# Reading a minibinder's interface with a bacterial DUF192 domain

The site on this bacterial DUF192 domain-containing protein poses a mixed chemical problem. Leucines and aromatic rings lie alongside a histidine, serines, arginines and loop backbone. A binder has to cover the greasy parts while giving partners to any polar groups that it takes out of water.

The target sequence: MYPPAVPPTVRLVNQRTGETVAARVSVADSFWSRFRGLMFRRPLEPGEGLWIQPCSSIHMLGMRFAIDAIFLDHDGRVLKVARGVRPWLGLAAARGARSVVELPAGSAAAIQPGNRLEAVPVP

The starting minibinder, 82 residues long: MPFDAERSARALARRYGLSREEYEFALTEARMVHALREALGDAYPRIFLATLEEALPPDPGALPGASLNAYVMRDFLREMLQ

This is the structural model for those sequences.
């Protein structure tokens, strides 16, 4: 069987500062969100991330590592940053969120509500 | 009367029209939550339900399948915690 196509990958940039937040963020927007959920049992490596949409809440059941979760509106504006969401029992949500970016814990240290995040295609 | 987690989760997954993959994932999540309740009590399930009540629109409308699992979990938690 030919393996399934690799999900789209983007570089996540904070539009306010021009800084790259994560170099390799996988976008999961329907089928890939189910598929990626099964694949992310391993820790995210530095520079990796998962951008899930639609999504406004997360749970950490089955996860063995902490993450940072950035909740975005439909325009990519940061509504909330949940830092260090605990493995297993961690929960986070933001009313009005249309997507969530999950990053290794500590990766969202410079991100604040009101920032706007932009996806830049990776060649 | 003991709560029948398997029956509840299956009925809800069918009611929301989950695909086969979504169905299996929703059942896995429900089993994990039920096991945590059996081992650790209601605190985590109640916080989880409150989180979903805050985050989810009242009705799913035309939300994609991943969002439907969240509605299944919300209703599962409501039933389990009655």

At the outset, the binder's helix 2 offers E29 to target H59 and rests M32 and L36 on target leucines. Helix 3 adds Y44, I47 and F48 to that leucine patch, while binder E54, A55 and P64 meet the target's loops.

Each step mutates the parent sequence, meaning the best design so far, and is compared with it. All structures and binding outcomes here are computer predictions, with nothing measured.

## 1. Y44N

Y44N is predicted to diminish binding greatly. In the parent sequence, Y44 on helix 3 lies against target L61, L89 and L91. With asparagine there, the binder cannot be placed reliably. A small polar amide is probably a poor substitute for a ring that covers leucines.

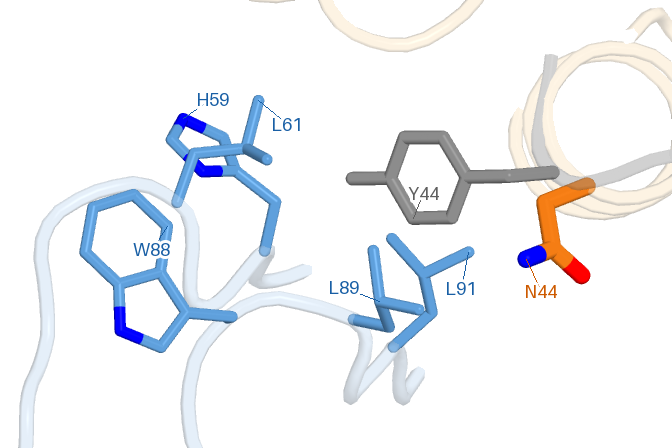
Y44N laid onto the parent's pose near target L61, L89 and L91, with the old side chain gray, the new one orange and target residues blue. Here and below, any dashes link polar atoms that lie close in one sampled model; only those that persist from model to model count as bonds in the text.

## 2. V33M, L36I, Y44F and E54R

With V33M, L36I, Y44F and E54R together, predicted binding is sharply reduced. Binder V33 originally grazes target L61, L36 and Y44 sit on the leucine patch, and the backbone of E54 hydrogen-bonds to target R95. The variant yields no trustworthy complex, so the loss cannot be divided between the reshaped hydrophobic side chains and the charge reversal.

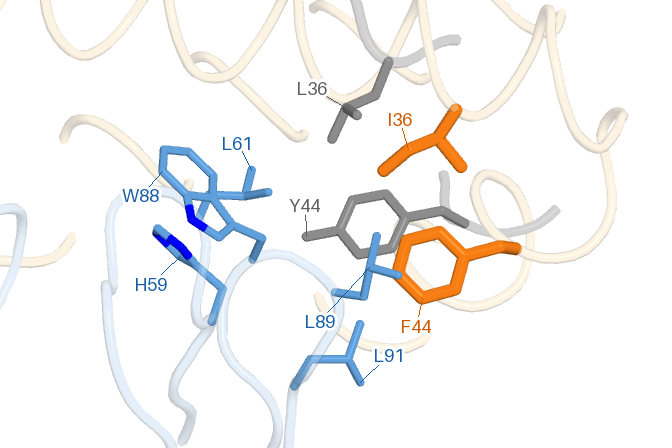
Y44F and L36I beside target L61, W88, L89 and L91.

## 3. A55L

A55L brings a large drop in predicted binding. Binder A55, on helix 3, nestles against target S56 and hydrogen-bonds to it through the backbone. The leucine variant has no dependable binding mode. Backbone bonds require a close approach, which may leave too little room for a larger side chain.

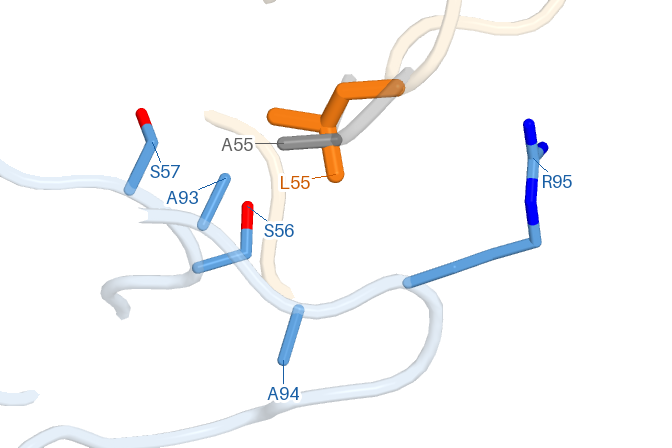
A55L with target S56, S57, A93, A94 and R95.

## 4. E21F

E21F leaves predicted binding essentially unchanged. On helix 2, E21 only brushes target F31, whereas phenylalanine packs against it. Binder F25 and N69 also gain contact with target R34, N69 through a hydrogen bond as well as packing. Pairing aromatic rings is sensible chemistry, and the contacts do not explain why it brings no benefit. The parent sequence keeps E21.

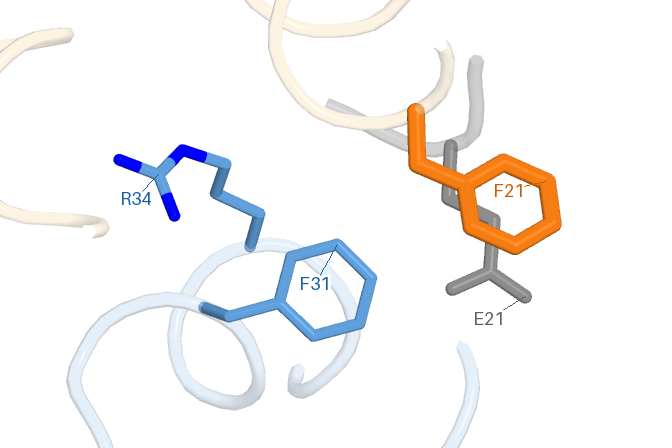
E21F next to target F31 and R34.

## 5. E21D, Y44F, F48Y and S67F

The combination of E21D, Y44F, F48Y and S67F is predicted to diminish binding severely. On helix 3, it removes a hydroxyl from the ring facing the target leucines and adds one to the ring facing target H59 and L91. Binder E21 and S67 begin with only glancing contacts, to target F31 and P54 respectively. No credible arrangement emerges, and no single mutation can be blamed.

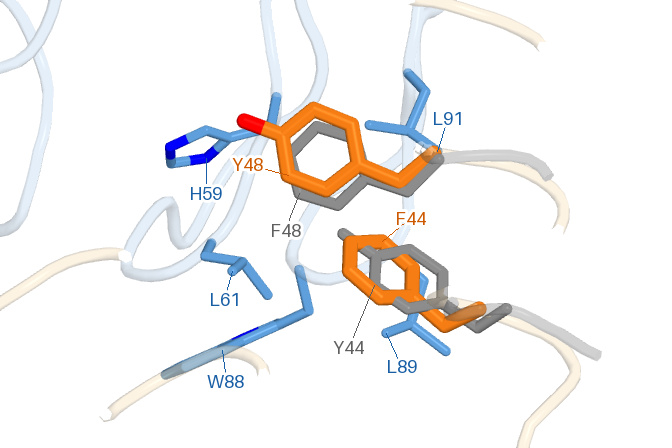
Y44F and F48Y near target H59, L61, L89 and L91.

## 6. E22K, L36K, F48Y and L52M

Predicted binding falls steeply with E22K, L36K, F48Y and L52M. In the parent sequence, L36 leans on target L89 and F48 on target H59 and L91, while E22 and L52 hardly reach the target. Putting a charged lysine against a leucine could be costly, but with several mutations and no reliable structure, that remains a guess.

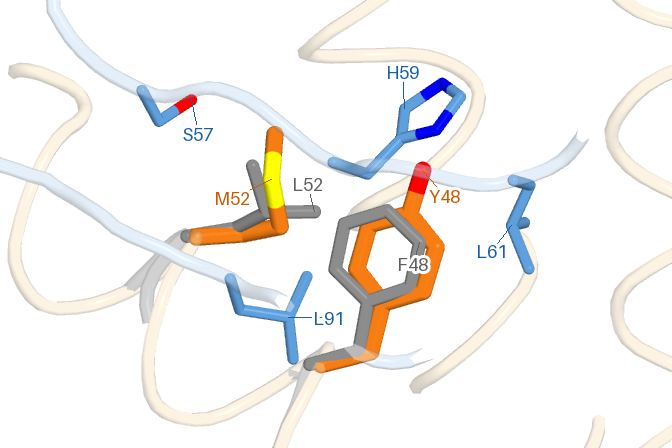
F48Y and L52M laid onto the parent's pose, with target S57, H59, L61 and L91.

## 7. E29D

E29D is predicted to diminish binding. Like glutamate, aspartate at this helix 2 position packs against target H59 and hydrogen-bonds to it, and binder F25 even gains a contact with target R34. The contacts alone do not account for the loss. Aspartate is one methylene shorter, so it may reach the histidine with poorer geometry.

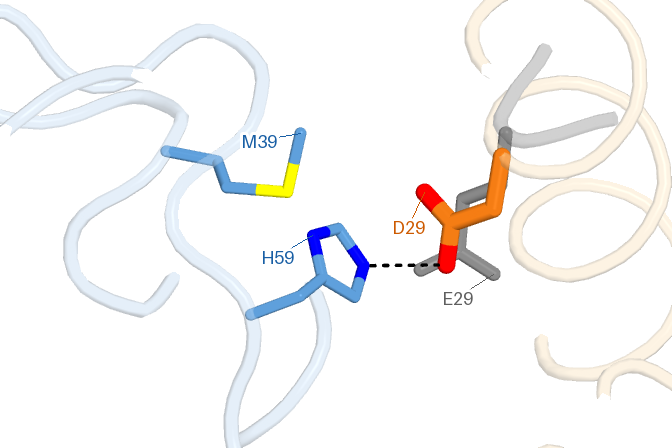
E29D beside target M39 and H59.

## 8. E29Q

With E29Q, predicted binding is reduced. Glutamine preserves the packing and hydrogen bond with target H59, and it has glutamate's length without its charge. Read alongside step 7, this suggests that the position benefits from both reach and a carboxylate. The starting design is still the parent sequence.

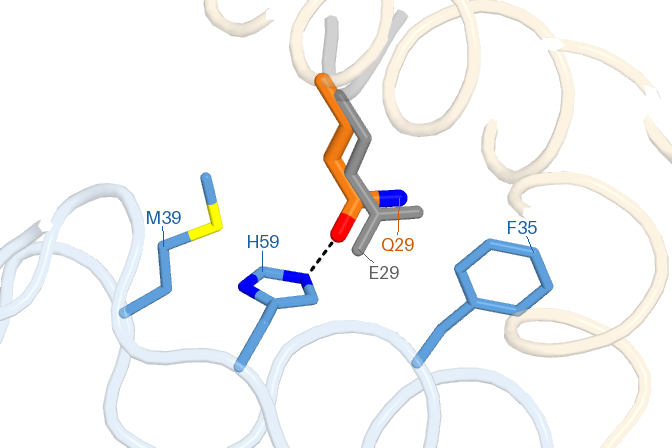
E29Q with target F35, M39 and H59.

## 9. S67D

S67D is predicted to boost binding. The serine, in a binder loop, merely skims target P54. Aspartate packs against target P54 and C55 and hydrogen-bonds to the backbone of target S56. Elsewhere, binder F25 picks up target W32. A carboxylate is a good acceptor for a backbone NH, so it plausibly fastens the two loops together. S67D is carried forward into the parent sequence.

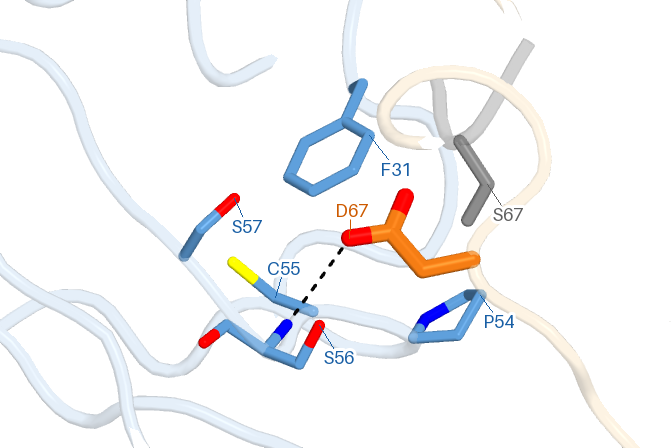
S67D alongside target P54, C55, S56 and S57.

## 10. Y44H

Y44H reduces predicted binding. Histidine stays against target L89 and L91 and adds a hydrogen bond to the L89 backbone, but it gives up tyrosine's contact with target L61. Binder F25 also loses target F35, and binder E21 replaces N69 against target F31. The new bond apparently cannot compensate for a smaller, more polar ring on the leucine patch.

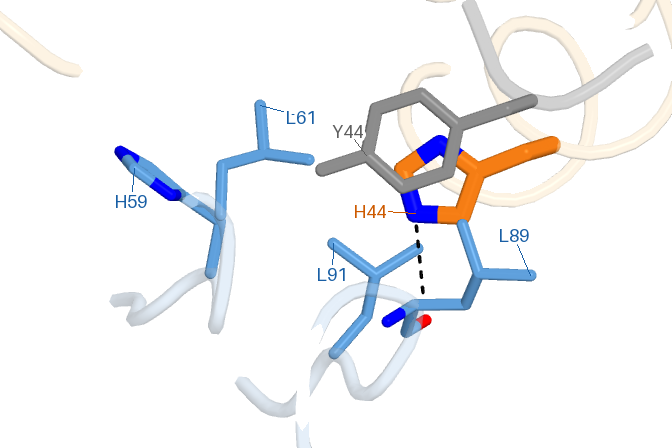
Y44H among target H59, L61, L89 and L91.

## 11. F25V, Y44E, F48H and A55T

F25V, Y44E, F48H and A55T are together predicted to diminish binding drastically. The parent sequence sets F25 against target F31, W32 and F35, Y44 against the leucines, and F48 against target H59 and L91. These rings all give way to smaller or more polar groups, while A55 grows beside the target's loops. Lost hydrophobic packing is a likely cause, though the variant has no convincing pose to inspect.

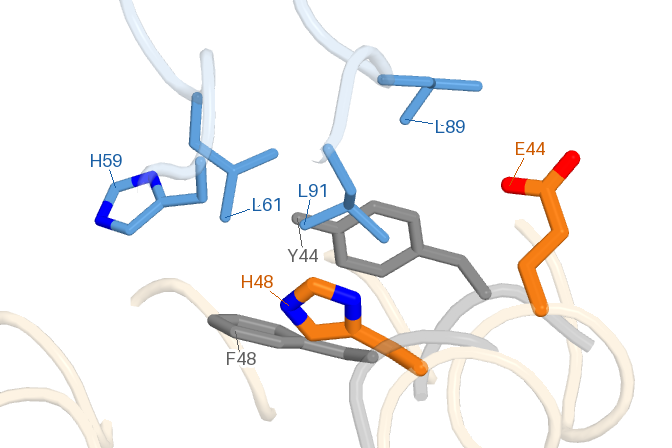
F48H and Y44E laid onto the parent's pose, with target H59, L61, L89 and L91.

## 12. D67Y

Predicted binding is reduced by D67Y. Tyrosine finds a hydrogen bond to the backbone of target A97, but it forfeits aspartate's bond to target S56 and its packing on P54 and C55. Binder E21 again takes over target F31 from N69. Hydrogen bonds are not interchangeable, and the compact acid seems to fit this loop better.

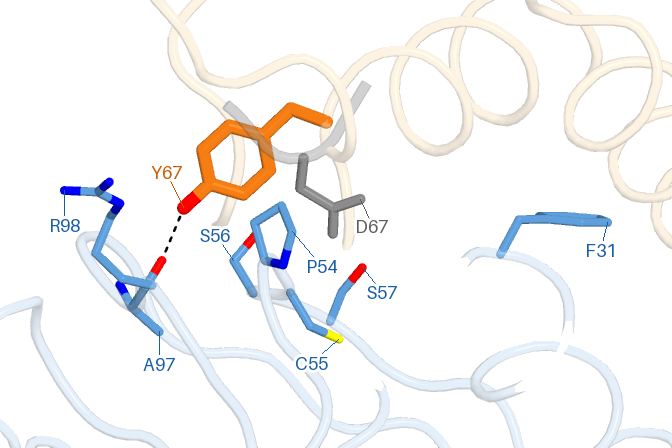
D67Y near target P54, C55, S56 and A97.

## 13. E29Q, D67E, N69Q and Y71R

Combining E29Q, D67E, N69Q and Y71R greatly reduces predicted binding. The binder shifts on the target. Its Q29 still hydrogen-bonds to target H59, but E67 only grazes target S56 and G96, without the backbone bond. On helix 4, position 69 loses target F31, and position 71 has no lasting contact before or after. E29Q is unfavorable alone, and the longer acid at 67 may add to that cost.

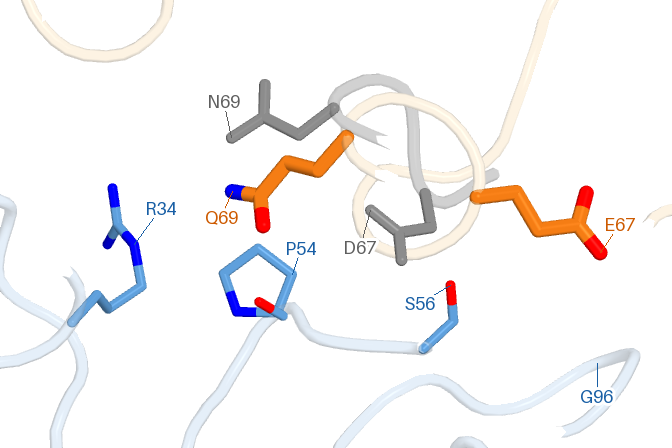
D67E and N69Q, with the old binder laid onto the new pose, near target R34, P54, S56 and G96.

## 14. N69Q

On its own, N69Q leaves predicted binding about the same. Glutamine on helix 4 retains the contact with target F31, extends to target W32 and hydrogen-bonds to target R36. As in step 4, extra contacts around these aromatics bring no clear gain, and N69 stays. This also suggests that N69Q alone does not explain step 13.

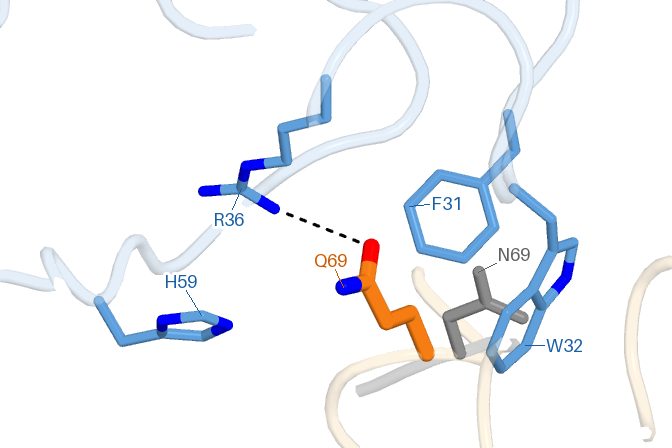
N69Q with target F31, W32 and R36.

## 15. E21M, E29H, Y44W and A55F

E21M, E29H, Y44W and A55F produce a large decline in predicted binding. The binder's placement becomes uncertain, so only the old contacts can guide us: E21 on target W32, E29 on target H59, Y44 on the leucines, and A55 just touching target S56 and A93 through G96. Losing the acid at 29 and enlarging 55 both echo earlier losses, while tryptophan's own effect is unknown.

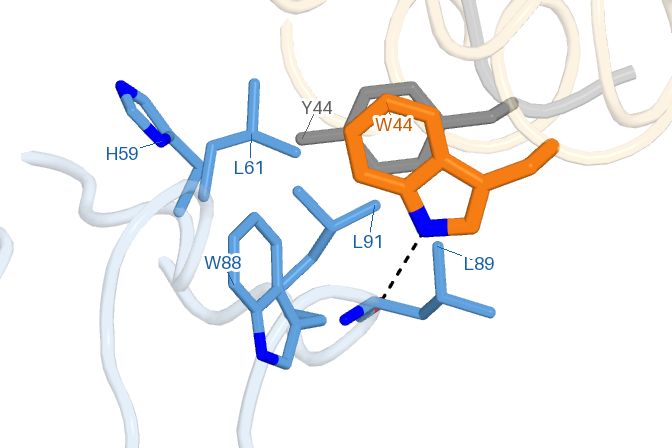
Y44W beside target L61, W88, L89 and L91.

## 16. E22N, F25W, D67Y and A70N

With E22N, F25W, D67Y and A70N, predicted binding is much reduced. Binder N22 gains target F31, while W25 keeps target W32 and F35 but trades F31 for M39. Binder Y67 lies along target P54, C55 and S56, bonding to the backbone of A97 instead of S56, and position 70 stays marginal. Step 12 makes D67Y a probable contributor, but these plentiful contacts do not explain the size of the drop.

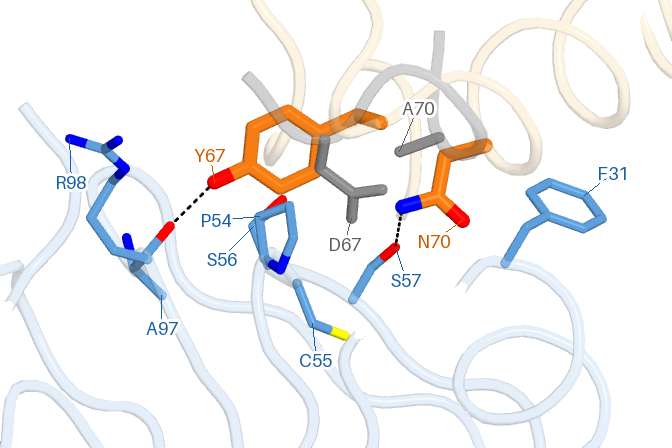
D67Y and A70N near target P54, C55, S56, S57 and A97.

## 17. M32L, L56K, L63Y and D67N

The set M32L, L56K, L63Y and D67N is predicted to diminish binding. The binder repositions, and its residue 32 moves from target M39 and L61 to W88. Its loop residues K56 and Y63 make only faint contact. Binder N67, though nearly aspartate's shape, lacks the bond to target S56. This hints that charge matters at 67, although the mutation is not isolated.

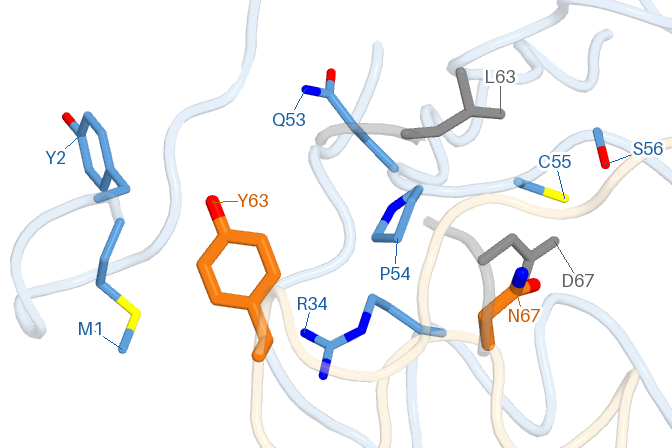
D67N and L63Y with target Q53, P54, C55 and S56.

## 18. I47E, F48Y, L63D and F76Q

With I47E, F48Y, L63D and F76Q, predicted binding is improved. Loop residue L63 has no stable partner, whereas D63 forms a salt bridge with target R98. On helix 3, E47 still meets target L91, and Y48 still meets target H59 and L91. Binder position 76 remains out of steady contact, and F25 lets go of target W32. The salt bridge is an appealing explanation, but it is never tested alone. All four mutations are kept, and F48Y, also present in steps 5 and 6, proves tolerable in this company.

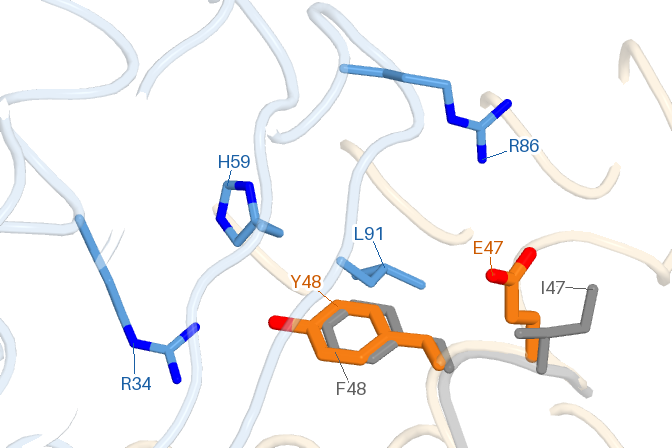
F48Y and I47E near target R34, H59, R86 and L91.

## What this target wants from a binder

The best design carries I47E, F48Y, L63D, S67D and F76Q. Its predicted binding is greatly improved over the start, and its interface is modelled with confidence.

The final sequence: MPFDAERSARALARRYGLSREEYEFALTEARMVHALREALGDAYPREYLATLEEALPPDPGADPGADLNAYVMRDQLREMLQ

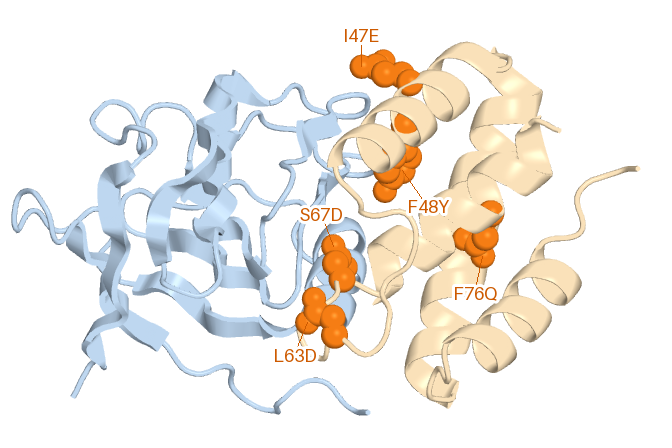
The whole final complex, with the target pale blue, the binder pale orange and side chains that differ from the start as orange spheres.

The predictions favor an aromatic, largely hydrophobic cover for target L61, L89 and L91. Binder Y44 spans this patch, supported by M32 and by phenylalanine or tyrosine at 48, which also meets target H59. Binder F25 packs against the target helix bearing F31, R34 and F35, though its contribution is never isolated.

Around that core, they favor acids of particular lengths: glutamate at binder position 29 for target H59, and aspartate at 67 for the backbone of target S56. Aspartate at 63, opposite target R98, has support only as part of a group. Binder position 55, close to the target's loops, appears best left as alanine.

The predictions argue against smaller polar residues at 44, bulk at 55, shortening or neutralizing E29, and exchanging D67 for tyrosine. Extra contacts from binder positions 21 and 69 make little difference, so a close chemical fit at the main positions appears to count for more than simply touching more of the target.